Engineer: The target is RNA 2',3'-cyclic phosphodiesterase from unclassified Candidatus Micrarchaeota.

Target sequence: MHLWFGEASPMRLFIGMQIGKSMINGYDELSGELARIDWVKPIQPNQMHLTLKFIGDYPDEKVPELAESLAAVKFSGFMLRLQGIGVFPDVERARIVWIGCKSAELAALAKKIAAATKGTGDEREFSGHLTIGRIKTIKDKNQMITLLSRYGARQFGEVNVGSFELVKSTLTNDGAIYATVRKFDSHDG

Starting minibinder: MKRKFRYPVMVYEPLDPENAEEAEEKSDEIFDTLGGDDAASVAEALQEARKYFRITEREEEVEE

A model of the two together, with the target as the first chain:
């Protein structure tokens, strides 16, 4: 039996890249539209991340080894287009709303990160999502359809992807607090 | 005055069509029991729920 000593405890980890509202063309318009739908809860702008992999609780003493595995991931910087919005799982039962982040380069990076963190999380095909809202229960299907029609092909700009981060999430009474454990830069020749 | 728009969309379908109800129930259970309401907690829920779905890209059409 292993005992935790002192202040040691598991870290709640994910791997991603921060996407601030200033990087999203037309964010204020879209955020305002989401706020008018009283059964949609917008994600706070300072918490918007493109999540490449959610790890969850991870032993504090093993975090340095995880970070070294991630440091070995090599990738070149690329531009990521933010386009359209979607929901999961579908319009009838939607639980989240996101901005689309489809990119072959992003998918390739996510695949390398998955290989470097094997034994944690989901190994299924990556699909790029920037979560912007959550839904407990849809109250008006037509409101959702209207939103998707208006923003389904909308261009929200481009983001330069030059790094990814290993992030610690701490849940508090006032919400989550994110702290970067380590940042990993692209390998641009 | 009605206008139709076509756009590409990522659609999630039950991984096993013969067990579609199970996939939907698991997704609802996961999202109903979220530990937090932040982006990371939503990503955790999505990662777990996606075990019961596959992702396809299709073109959808909606009316204005």

Analyst: All structures and binding effects here are computed, and would take experiments to confirm.

Engineer: The first trial is A49L, in the binder's second helix, where the alanine rests against target F88. What happens?

Analyst: Predicted affinity rises. L49 also meets F88, and the larger side chain probably fills the space beside that ring better. Binder F5 also gains contact with target L148 and S149. This design becomes the parent, the one that new replacements are made on and compared with.

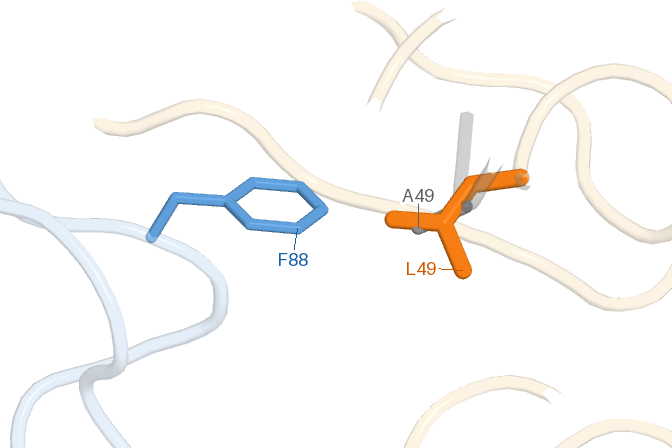
A49L beside target F88, with the old side chain gray, the new one orange and target residues blue. In every panel, a dashed line is a polar contact in that particular model; the text counts only contacts that most of the models share.

Engineer: What about F31A, in the first helix? The phenylalanine lies against target F88 and R95, and its backbone hydrogen-bonds to R134.

Analyst: Predicted binding is reduced. A31 trades those contacts for one with target P89. A methyl group presumably cannot cover the surface that the ring did, and the parent stays.

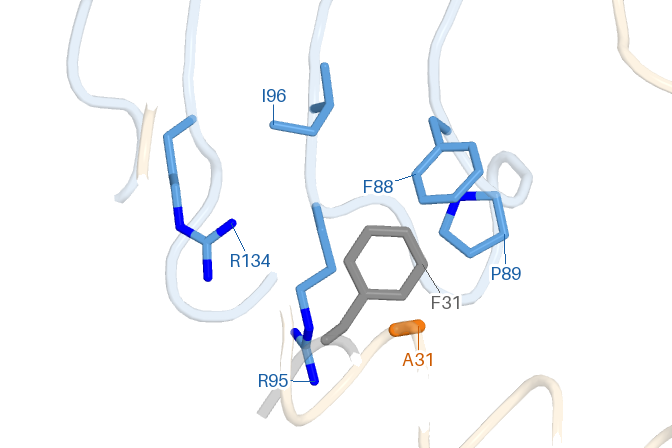
F31A with target F88, P89, R95 and R134.

Engineer: Next come D28E, F31M and A43P. In the parent, D28 forms a salt bridge with target R95, F31 sits as before, and A43 touches target T51.

Analyst: The modelled interface deteriorates, so none is kept. E28 reaches both R93 and R95 on the target, M31 meets F88, P89 and R95, and P43 adds F54 and H129, but the binder shifts position. Proline may strain the second helix, though the three effects cannot be separated.

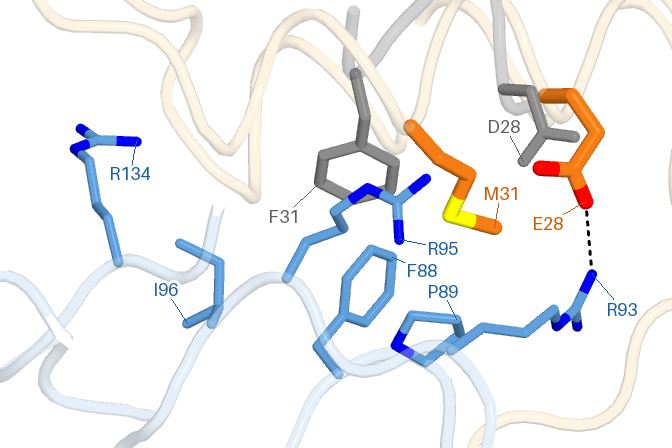
F31M and D28E with target F88, P89, R93 and R95.

Engineer: And Y7V, A39S and E57D? Y7, on the first strand, touches target V91 and L148. A39, at the start of the second helix, only grazes the target around H49, as does E57, on the second strand, around K102.

Analyst: Predicted affinity rises sharply, giving a new parent. V7 keeps the tyrosine's partners. S39 hydrogen-bonds to the backbone of target Q47 and H49, while D57 makes a salt bridge with K102 and a hydrogen bond to S127. Binder P8 and M10 also pair backbone to backbone with target V87. Better-placed polar groups and strand pairing could both contribute, but no single replacement can take the credit.

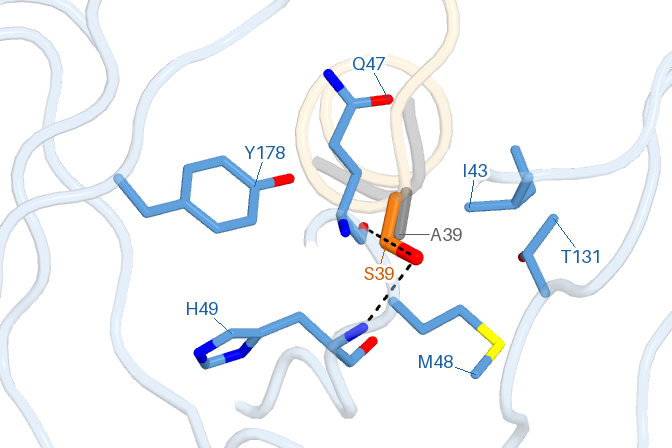
A39S with target Q47, M48 and H49.

Engineer: How do D32Q and D57W fare? D32, in the first helix, has a salt bridge with target R95, and D57 has those links to K102 and S127.

Analyst: Predicted binding is greatly reduced, and both aspartates stay. Q32 finds no lasting partner. W57 lies against target W98, K102 and S127, but the pairing with V87 is lost. Removing charges that complement basic residues is a plausible cause, as is the tryptophan's bulk.

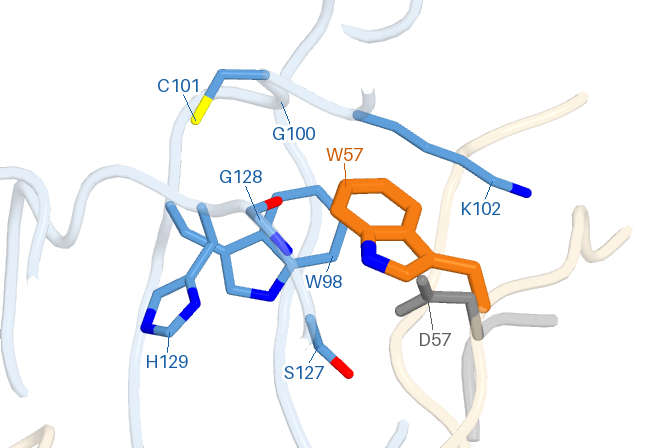
D57W with target W98, K102 and S127.

Engineer: Take P8D with L34I. P8 touches target I85, G86 and W98 and pairs with V87. L34, in the loop between the helices, leans on target R134.

Analyst: The modelled interface deteriorates severely, and the pair is dropped. The binder has no reliable placement, so new contacts cannot be described. A charge in the proline's largely nonpolar surroundings could be costly, but this trial alone cannot assign the cause.

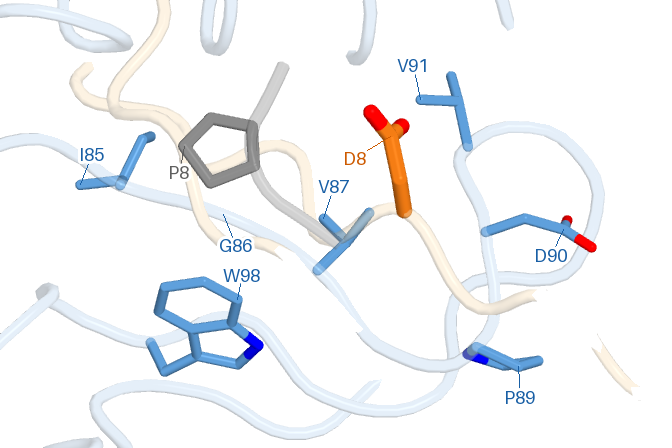
P8D, with the variant overlaid on the parent's pose, near target I85, G86, V87 and W98.

Engineer: Then what does L34I do alone, replacing that leucine against target R134?

Analyst: Predicted binding is essentially unchanged, and the parent stands. The backbones of I34 and binder G35 hydrogen-bond to R134, while binder D37 loses its salt bridge there. This points to P8D as the main problem in the previous trial.

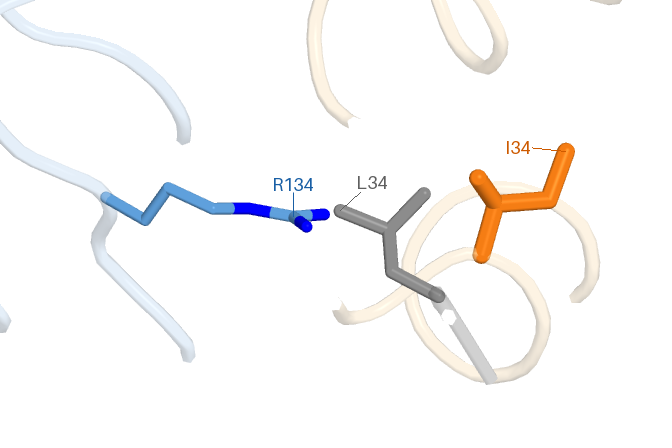
L34I beside target R134.

Engineer: Now V7Y, D32Y and A40V. V7 touches target V91 and L148, and D32 pairs with R95. A40, in the second helix, nestles against target F14, F54 and Y178, with a backbone hydrogen bond to Y178.

Analyst: Predicted affinity falls steeply, so these are discarded. Y7 adds target G152, Y32 only brushes R95, and V40 swaps the aromatic pocket for a backbone hydrogen bond to R134. The binder moves and the V87 pairing disappears. The pocket may be too tight for valine, although the other replacements could share the blame.

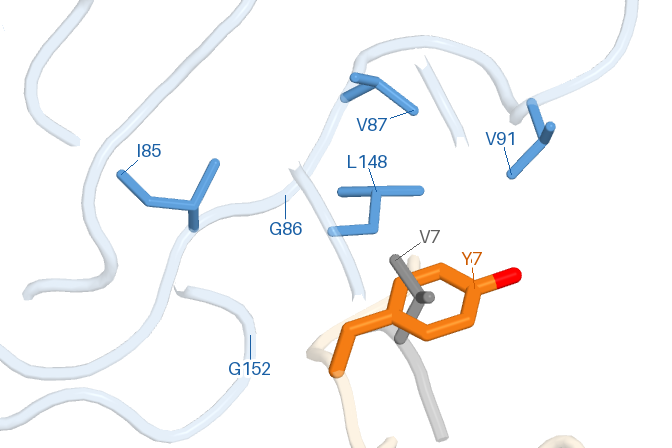
V7Y with target V91, L148 and G152.

Engineer: What of F5R and M10S, both on the first strand? F5 covers target I145, L148 and S149. M10 pairs with V87 and touches F88, W98 and H129.

Analyst: There is a large fall in predicted affinity, and neither is retained. R5 and S10 hardly reach the target, and binder P8 loses its pairing with V87. Polar side chains at both sites probably remove the hydrophobic support for this strand.

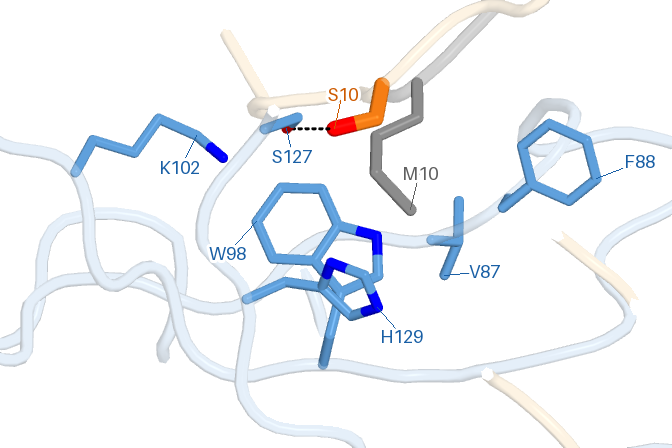
M10S with target V87, F88, W98 and H129.

Engineer: And V11S, on the same strand, where the valine only skims target P89?

Analyst: Predicted binding is improved, and this becomes the parent. S11 skims P89 just as lightly, so the contacts do not explain the gain.

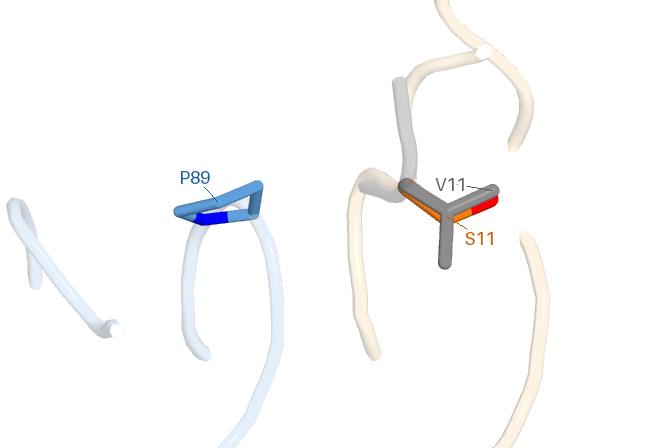
V11S near target P89.

Engineer: Consider F31W with F53A. F31 now touches target F88, R95 and I96, with its backbone bonded to R134. F53, on the second strand, has no persistent target contact.

Analyst: The modelled interface improves, and both carry forward. W31 keeps the same partners, and A53 remains off the target. The broader ring may cover the nonpolar patch and the arginine's side chain more fully, but an indirect effect of F53A is also possible.

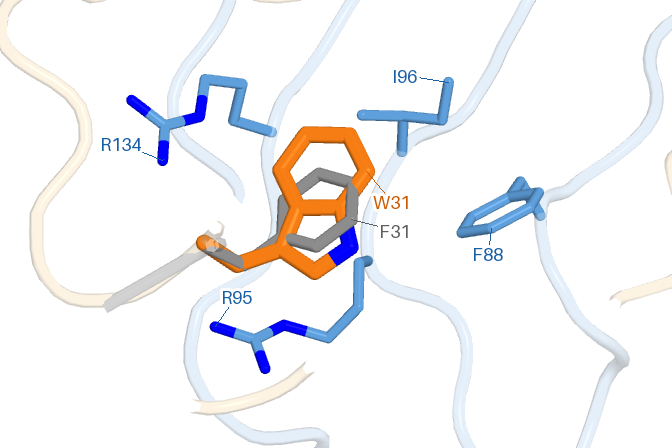
F31W with target F88, R95, I96 and R134.

Engineer: How about V42S and E64D? V42, in the second helix, fits against target I96, T131 and R134. The terminal E64 has only glancing contact with target I145 and S149.

Analyst: Predicted affinity falls, leaving the parent in place. D64 gains a hydrogen bond to S149, but S42 largely loses the valine's contacts. That lost nonpolar packing seems the likelier cause, though it is not isolated.

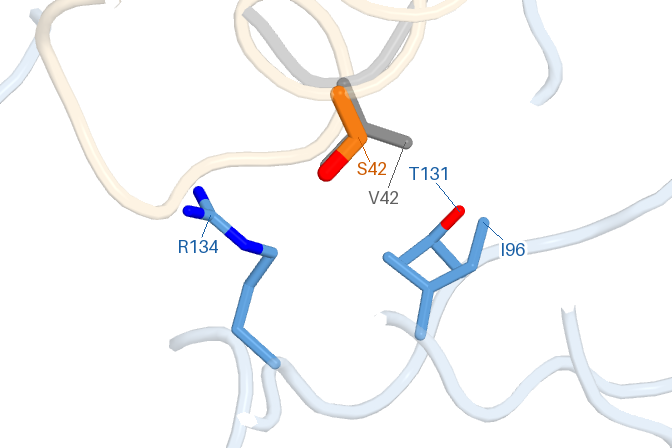
V42S with target I96, T131 and R134.

Engineer: The next trial combines M10F, Y12L and D38S. M10 pairs with target V87 and touches F88, W98, S127 and H129, and Y12 also touches F88. D38, in the loop, meets target Q47 and A176 and hydrogen-bonds to Y178.

Analyst: Predicted binding is strongly reduced, and none survives. F10 keeps the methionine's partners, and L12 touches F88 and P89. S38 keeps the hydrogen bond but no longer packs against A176 or Y178, and binder S41 lets go of target R12. Losing an acid near this basic surface may matter, but these modest contact changes do not fully explain the drop.

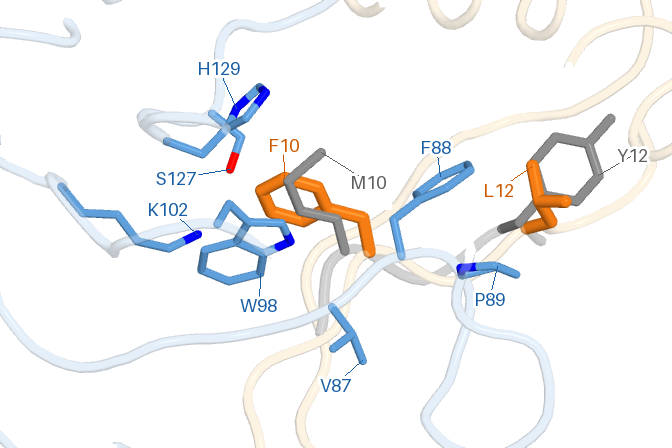
M10F and Y12L with target F88, P89, W98 and H129.

Engineer: What about M10S with L34R? M10 sits between target F88, W98, S127 and H129, and L34 rests on R134.

Analyst: The modelled interface deteriorates, so the parent is retained. S10 keeps the V87 pairing and F88 contact and hydrogen-bonds to H129, but loses W98 and S127. R34 makes little contact with R134. Both reduced packing and repulsion between the arginines are plausible reasons.

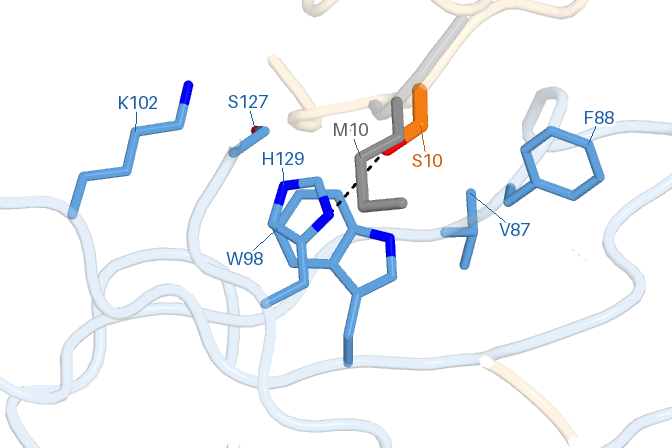
M10S with target V87, F88, W98 and H129.

Engineer: And V42P alone, replacing the valine against target I96, T131 and R134?

Analyst: Predicted affinity falls a long way, and valine stays. P42 keeps those partners and adds target I43, but binder W31 loses its hydrogen bond to R134, L34 its contact with R134, and D37 its packing against K41. Proline lacks a backbone NH and restricts the chain, so it may distort the helix and the preceding loop.

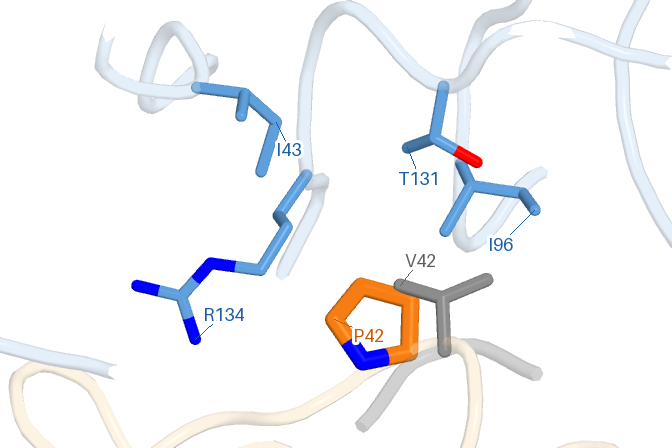
V42P with target I43, I96, T131 and R134.

Engineer: Next are S11L, L34Y and V42L. S11 skims target P89, L34 touches R134, and V42 occupies the site by I96 and T131.

Analyst: Predicted binding is reduced, and the set is dropped. L11 still only skims P89 and L42 keeps the valine's partners, but Y34 makes no steady contact. Binder D32 also loses its salt bridge with target R95. The larger side chains may unsettle the loop region, with no one replacement clearly responsible.

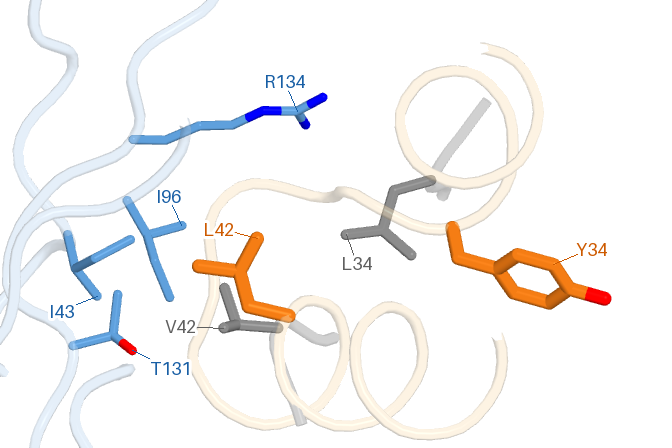
V42L and L34Y with target I96, T131 and R134.

Engineer: What does D37Y do? This loop aspartate packs against target K41 and R134 and forms salt bridges with both.

Analyst: Predicted affinity holds about level, so the parent remains. Y37 still lies against both residues, and the backbone of binder L34 gains a hydrogen bond to R134. Those contacts may compensate for the lost salt bridges.

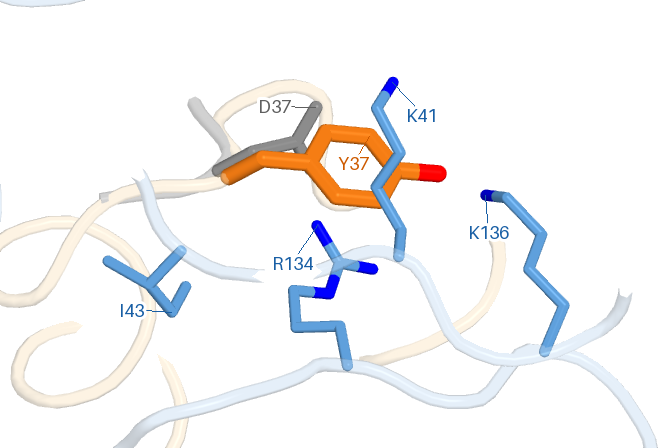
D37Y with target K41 and R134.

Engineer: And F5L, where the ring covers target I145, L148 and S149?

Analyst: Predicted binding is virtually unchanged, and the parent keeps F5. L5 loses I145 but retains L148 and S149, suggesting that a smaller hydrophobic side chain can serve here.

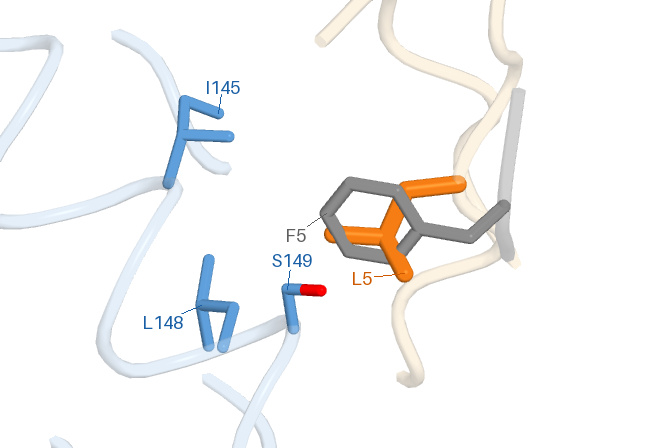
F5L with target I145, L148 and S149.

Engineer: Which design comes out best overall?

Analyst: The one carrying Y7V, V11S, F31W, A39S, A49L, F53A and E57D. Its predicted binding is greatly improved over the start, and its interface is modelled with confidence.

Its sequence is: MKRKFRVPVMSYEPLDPENAEEAEEKSDEIWDTLGGDDSASVAEALQELRKYARITDREEEVEE

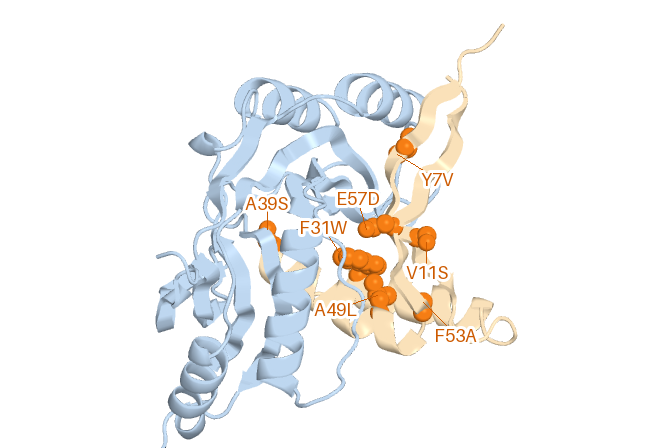
The final complex, with the target pale blue, the binder pale orange and side chains that differ from the start as orange spheres.

Engineer: So what does this target want from a binder?

Analyst: The predictions favor hydrophobic cover around target F88, W98 and I96, with an aromatic residue at binder position 31, leucine at 49, methionine at 10 and valine at 42. They also favor a first strand that pairs with target V87 through P8 and M10, with nonpolar residues at 5 and 7 against target L148.

Among polar contacts, the best design sets binder D32 against target R95, D57 against K102, D38 against Y178, and S39 against the backbone of Q47 and H49. Binder A40 stays small beside target F14 and Y178. These preferences come from combined replacements, so each is less certain. Serine is favored over valine at binder position 11 for unclear reasons, while isoleucine at 34, tyrosine at 37 and leucine at 5 are tolerated.

The predictions argue most directly against proline at binder position 42, alanine at 31 and aspartate at 8. More tentatively, they disfavor serine at 10 or 42, and bulky replacements that accompany loss of the pairing with target V87.